Side-chain swaps in a minibinder against a Rhagoletis speckle-type POZ protein

The site posed a problem of mixed chemistry. It was a mostly helical surface on speckle-type POZ protein B-like from Rhagoletis, possibly a single domain of that protein, where aliphatic and aromatic side chains lay among polar and charged ones. A binder had to cover the greasy parts without leaving nearby polar groups stripped of water and short of partners. Every structure and binding outcome described here was computationally predicted, and none was measured.

Target sequence: MAKVLLTAADKYAPEKLKVKCQQAMCSNLSVENALETLVLADLHSAHQLKAQAIDFINSHATDVLATSRWQSMITTHSHLFEEVLRKIATSQIPSTGLASKREIN

Starting design, an 89-residue minibinder: MDELIKEAKKRAKKLEKVILKNPKGGRFGKITKIIFKAFEKVIEEVEKEKKEEEGKKGSKEEKEELIRKIKNLIRPLKLTAELLEALNQ

The binder met the target with its second and third helices. Helix 2 ran from Arg27, beside the target's Asn58, to Glu45, beside the target's Gln71. Helix 3 lay along the target's Thr75, Phe81, Glu82, Leu85 and Ala89. Each candidate was made from, and compared with, the best design up to that point, called the reference. Swapped residues always belong to the binder.

1. Arg27→His, Ala38→Gln and Lys41→Asn, made together, seemed to help predicted binding. All lay in helix 2. Ala38 had only grazed the target, whereas Gln38 hydrogen-bonded to the target's Trp70 and Leu65 backbone and rested against its Gln71. Asn41 formed a hydrogen bond with that same glutamine, where Lys41 had merely leaned on it. His27 gave up the arginine's hydrogen bonding to the target's Asn58, and the binder's Ile34 and Ile35 lost some packing. Neutral amides can both donate and accept hydrogen bonds, which plausibly suited this polar patch, but no single swap could be credited. The candidate became the reference.

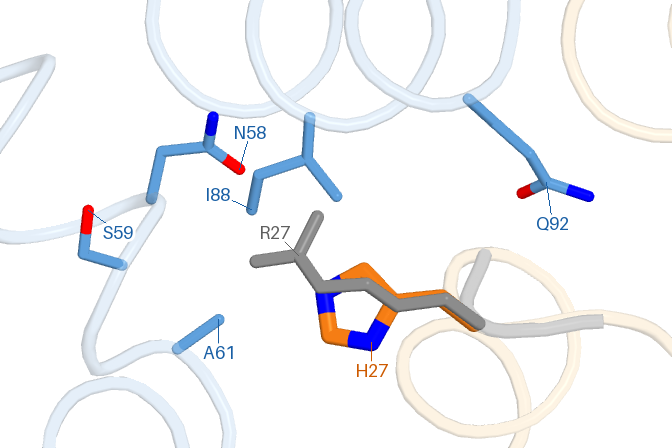
Arg27→His near the target's Asn58, Ala61, Ile88 and Gln92, with the old side chain in gray, the new one in orange and target residues in blue. These views use one predicted model apiece and draw its polar contacts as dashes; the text counts only contacts that most of the models share.

2. All told, the Val42→Ile variant was predicted to bind more strongly. Valine at this helix 2 position had hardly reached the target's Gln71 and Thr75, while isoleucine settled against both and against the target's Ile74. The binder's His27, Leu73 and Pro76 also gained contacts. The extra carbon probably filled a small gap while keeping the branched, nonpolar character of the side chain. Ile42 was carried forward.

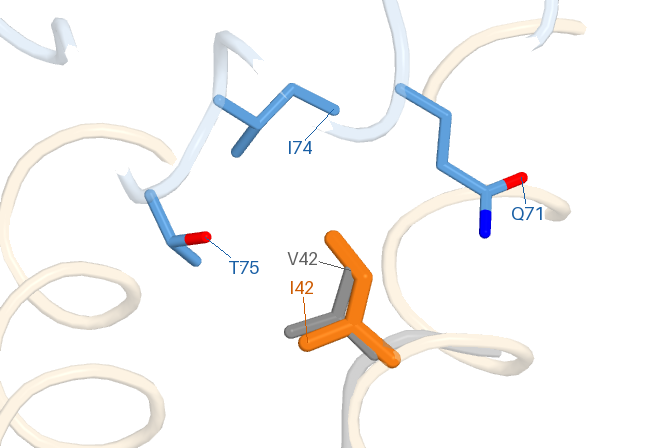
Val42→Ile with the target's Gln71, Ile74 and Thr75.

3. When Gln38→Asp, Asn41→Lys and Leu83→Met were introduced, the prediction was much looser binding. The shorter Asp38 kept the hydrogen bond to the target's Trp70 but lost the one to its Leu65 backbone. That fitted the chemistry, since a carboxylate cannot donate to a backbone carbonyl. Lys41 touched the target's Gln71 without hydrogen-bonding to it, and Met83, in helix 3, met the same target residues as leucine had. The lost polar bonds were a likely cause, although the swaps were not separated. The reference stood.

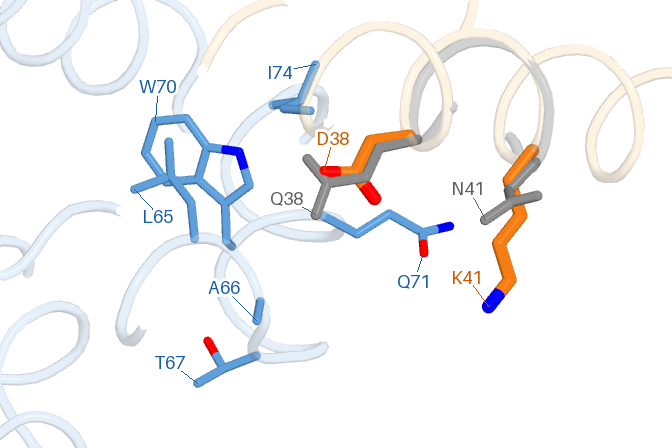
Gln38→Asp and Asn41→Lys with the target's Leu65, Thr67, Trp70 and Gln71.

4. The short version for Thr80→Val was much worse predicted binding. Thr80, in helix 3, had sat against the target's Leu85, and valine kept that contact while adding the target's Phe81. Replacing a hydroxyl with a methyl beside such greasy partners would ordinarily look attractive, and the contacts did not explain the loss. Threonine was retained.

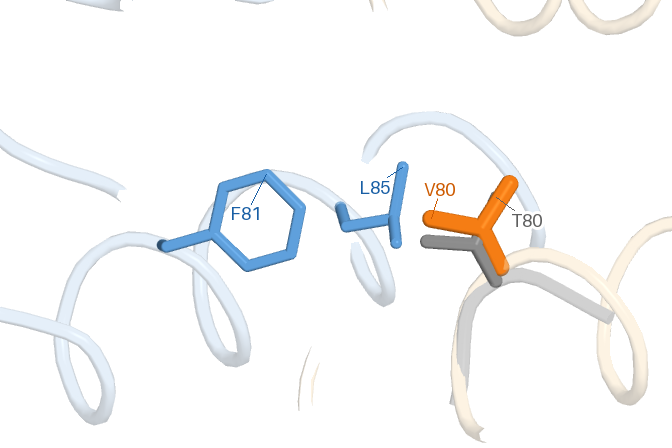
Thr80→Val with the target's Phe81 and Leu85.

5. Ile31→Val, Ile35→Thr and Phe39→Ala together appeared to hurt binding in the model. Each made a helix 2 side chain smaller. Val31 traded the target's Ala61 for its Leu65 and Ile88, Thr35 remained against the target's Phe81, and Ala39 no longer reached the target's Ile74. The binder's Gln38 also exchanged its bond to the target's Trp70 for one to the Thr67 backbone. Less nonpolar bulk, with a hydroxyl placed beside an aromatic ring, may have weakened the packing, but the share of each swap was unknown. None was kept.

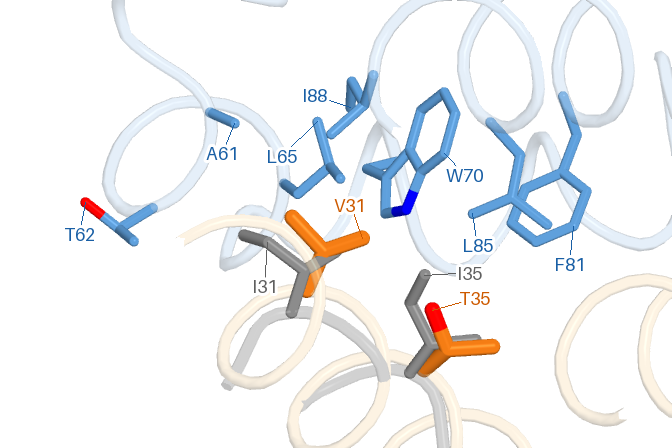
Ile31→Val and Ile35→Thr with the target's Ala61, Leu65, Trp70, Phe81 and Ile88.

6. Overall, the Lys63→Arg variant was expected to bind about as well as the reference. Neither residue at this helix 3 position engaged the target, and the positive charge was conserved. A hydrogen bond appeared elsewhere, between the binder's Glu45 and the target's Gln71, without shifting the outcome. Lys63 stayed.

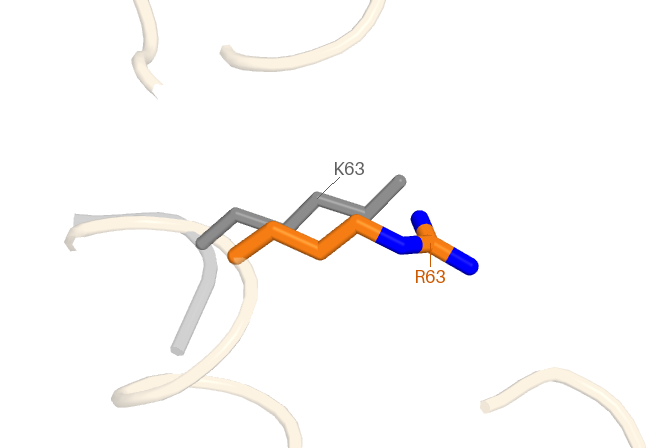
Lys63→Arg, with no target residue close enough to be drawn.

7. With Pro76→Ala in place, the models showed tighter binding. Proline had touched the target's Ile74 and Phe81, and alanine kept only Phe81. Around it, the binder's Gln38 gained a hydrogen bond to the target's Thr67 backbone, Glu45 bonded to the target's Gln71, and Asn72 met the target's Ser78. The binder's Arg75 lost its salt bridge with the target's Glu82, and Leu73 came away from the target's Thr75. Proline lacks the backbone NH that a helix uses for hydrogen bonding, so alanine may have let helix 3 adopt a more regular shape and seat better. This candidate became the reference.

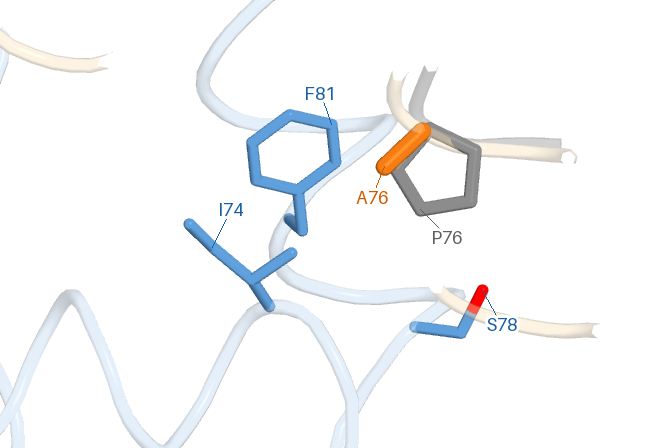
Pro76→Ala with the target's Ile74, Ser78 and Phe81.

8. For Glu40→Leu, the prediction came down to no real change. Although position 40 lay between interface residues of helix 2, neither glutamate nor leucine held a contact with the target. The added hydrophobic surface apparently had nothing on the target to cover, and the swap was dropped.

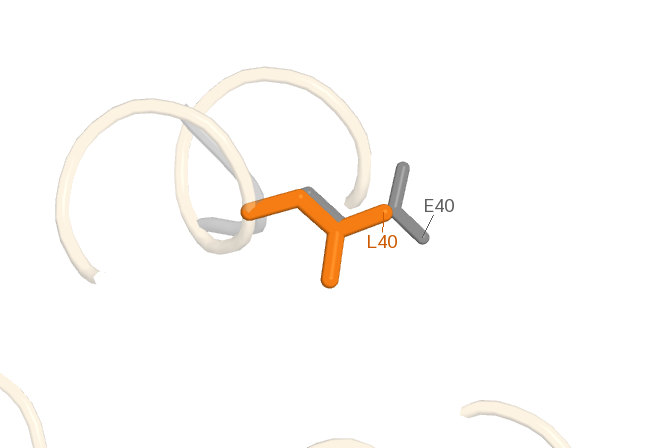
Glu40→Leu, with no target residue near enough to appear.

9. Glu64→Arg seemed not to matter for predicted binding. It reversed a charge in helix 3 at a position that stayed clear of the target, presumably too far away for the sign to count. The binder's Lys30 picked up a contact with the target's Thr62, to no evident benefit. The reference was unchanged.

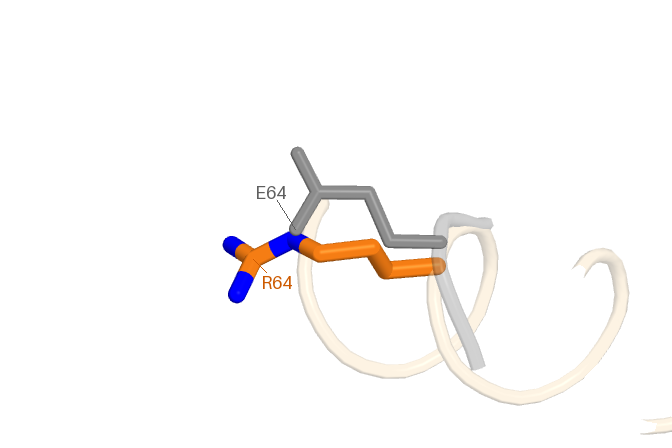
Glu64→Arg, with no target residue within drawing range.

10. Taken as a whole, the variant with Phe39→Trp, Leu83→Phe and Gln89→Trp was predicted to bind far more weakly. Phe39 had rested on the target's Ile74, Leu83 had fitted against the target's Leu85, Arg86 and Ala89, and the binder's terminal Gln89 had been free of the target. The new complex could not be placed reliably, so its contacts could not be read. Larger rings at the interface may have crowded the fit, but this was a guess and implicated no swap in particular. All were discarded.

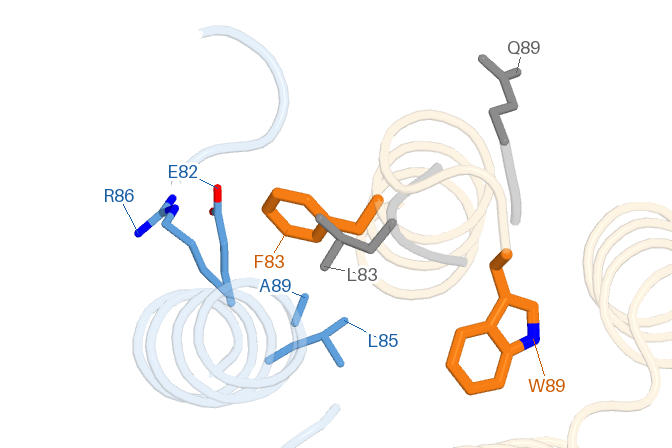
Leu83→Phe and Gln89→Trp with the target's Glu82, Leu85, Arg86 and Ala89.

11. Introducing Leu77→Ile left predicted binding steady. Neither isomer at this helix 3 position made lasting contact with the target. The binder's Arg75 regained its salt bridge with the target's Glu82, while Gln38 lost its bond to the target's Thr67 backbone and Thr80 left the target's Leu85. These shifts were either minor or offsetting, and Leu77 remained.

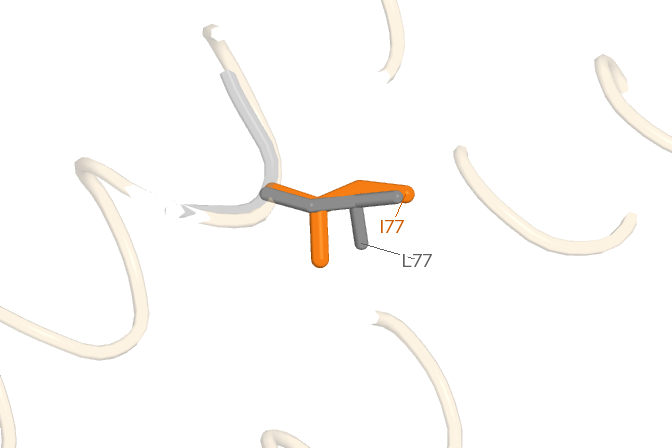
Leu77→Ile, with no target residue close enough to show.

12. In brief, His27→Arg likely meant no change in computed binding. Restoring the original arginine kept the contact with the target's Gln92 and recovered hydrogen bonding to the target's Asn58, including its backbone. Such bonds at the rim of an interface compete with water and may add little. The result also suggested that the gain in the first candidate had come from positions 38 and 41, in some unknown proportion. His27 stayed.

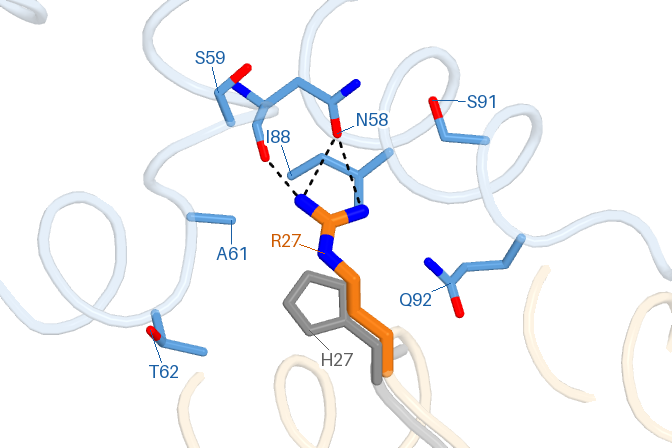
His27→Arg with the target's Asn58, Ala61, Ile88 and Gln92.

13. Gly26→Asn, Phe39→Val and Ala86→Tyr together appeared to make little difference to modelled binding. Gly26, in the loop before helix 2, had brushed the target's Gln92, and Ala86, in helix 3, had brushed the target's Leu98. Neither replacement found a partner. Val39 lost the phenylalanine's contact with the target's Ile74, so that contact seemed dispensable unless the other swaps compensated. This hinted that positions 31 and 35 had mattered more in the fifth candidate, though alanine is smaller still than valine. The reference was kept.

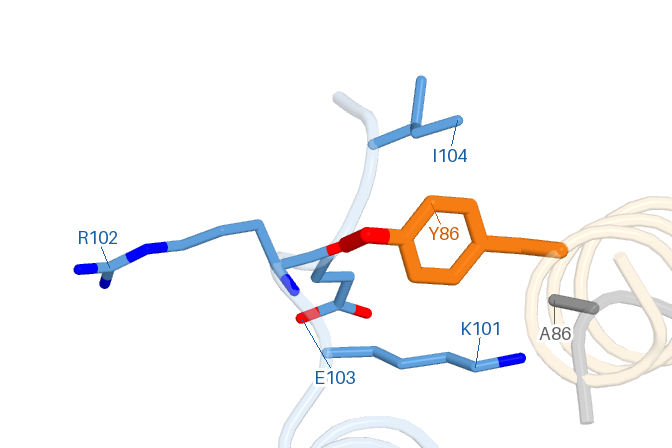
Ala86→Tyr with the target's Lys101, Arg102, Glu103 and Ile104.

14. On balance, the Leu79→Tyr variant bound no differently in the predictions. Leucine, in helix 3, had lain against the target's Phe81, Glu82 and Leu85. Tyrosine gave up Phe81 but hydrogen-bonded to the target's Arg86, and the binder's Arg75 again paired with the target's Glu82. Meanwhile the binder's Phe28, Gln38 and Asn72 lost contacts. Polar gains seemed roughly to balance the losses at this boundary between greasy and charged surface. Leu79 was retained.

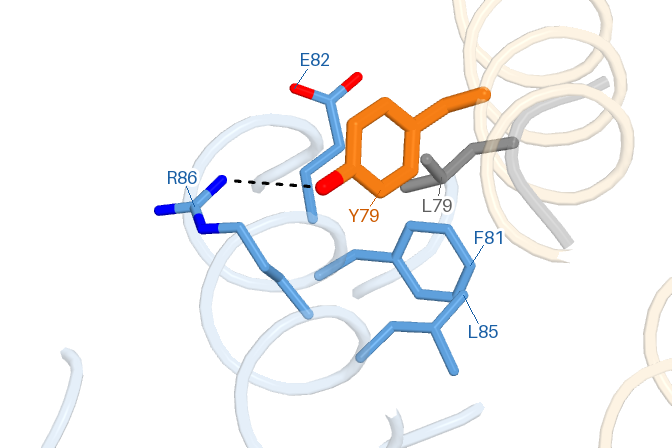
Leu79→Tyr with the target's Phe81, Glu82, Leu85 and Arg86.

15. Once Gln38→Met was introduced, much looser binding was predicted. By this stage Gln38 was hydrogen-bonded to the backbone of the target's Leu65 and Thr67. Methionine, similar in length, nestled against the target's Trp70, Gln71 and Phe81 but made none of those bonds. Farther along helix 2, the binder's Phe28 lost its hold on the target's Leu85, Ile88 and Ala89. The amide had probably both satisfied the target backbone and positioned the helix, which extra nonpolar contact could not replace. Gln38 stayed.

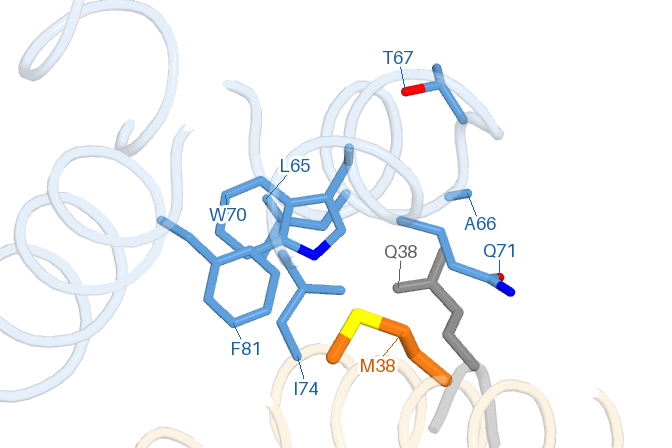
Gln38→Met with the target's Leu65, Thr67, Trp70, Gln71 and Phe81.

16. The summary for Gln89→Ser was no expected change in binding. The binder's last residue lay beyond helix 3 and held no contact with the target in either form, so exchanging one polar side chain for a smaller one had little to disturb. The swap was not adopted.

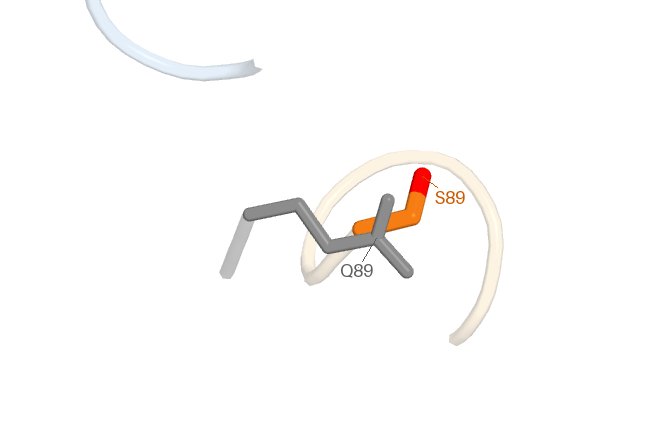
Gln89→Ser, with no target residue near enough to be drawn.

The best design overall was the seventh candidate, which differed from the start by Arg27→His, Ala38→Gln, Lys41→Asn, Val42→Ile and Pro76→Ala. It was predicted to bind far better than the starting design, and its interface was modelled with confidence.

Final design: MDELIKEAKKRAKKLEKVILKNPKGGHFGKITKIIFKQFENIIEEVEKEKKEEEGKKGSKEEKEELIRKIKNLIRALKLTAELLEALNQ

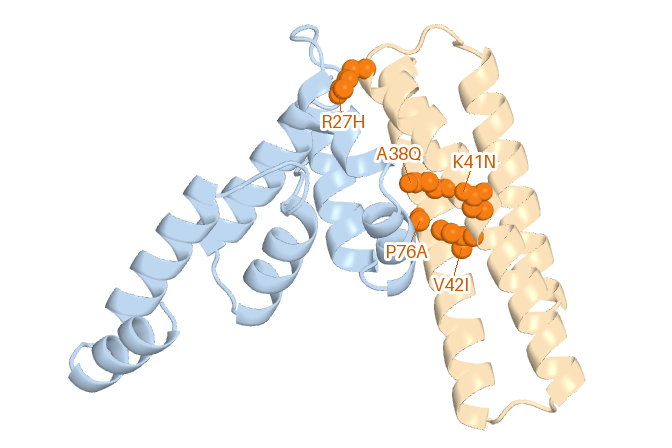
The whole final complex, with the target in pale blue, the binder in pale orange and the side chains that differ from the start as orange spheres.

The predictions favored a binder that paired well-fitted nonpolar packing with neutral hydrogen bonding. Position 38 needed an amide able to reach the target backbone at Leu65 and Thr67, and glutamine served best among the residues tried. Asn41 and Glu45 bonded to the target's Gln71, though neither was tested alone. Position 42 preferred isoleucine to valine against the target's Gln71, Ile74 and Thr75, and position 76 preferred alanine to proline against the target's Phe81. Position 80 strongly preferred threonine to valine, for reasons that stayed unclear. The binder's Phe28, Leu79, Leu83 and Leu87 covered the target's stretch from Phe81 to Ile93, while its Ile31 and Ile34 met the target's Ala61, Thr62 and Ala66.

The clearest swaps to avoid in the models were methionine at binder position 38 and valine at 80. Combined swaps also argued, less directly, against aspartate at 38 with lysine at 41 and methionine at 83, against shrinking 31, 35 and 39 together, and against larger aromatics at 39, 83 and 89 together. Arginine at 27 and tyrosine at 79 were tolerated, and the single swaps away from the interface, at 40, 63, 64, 77 and 89, offered no predicted gain.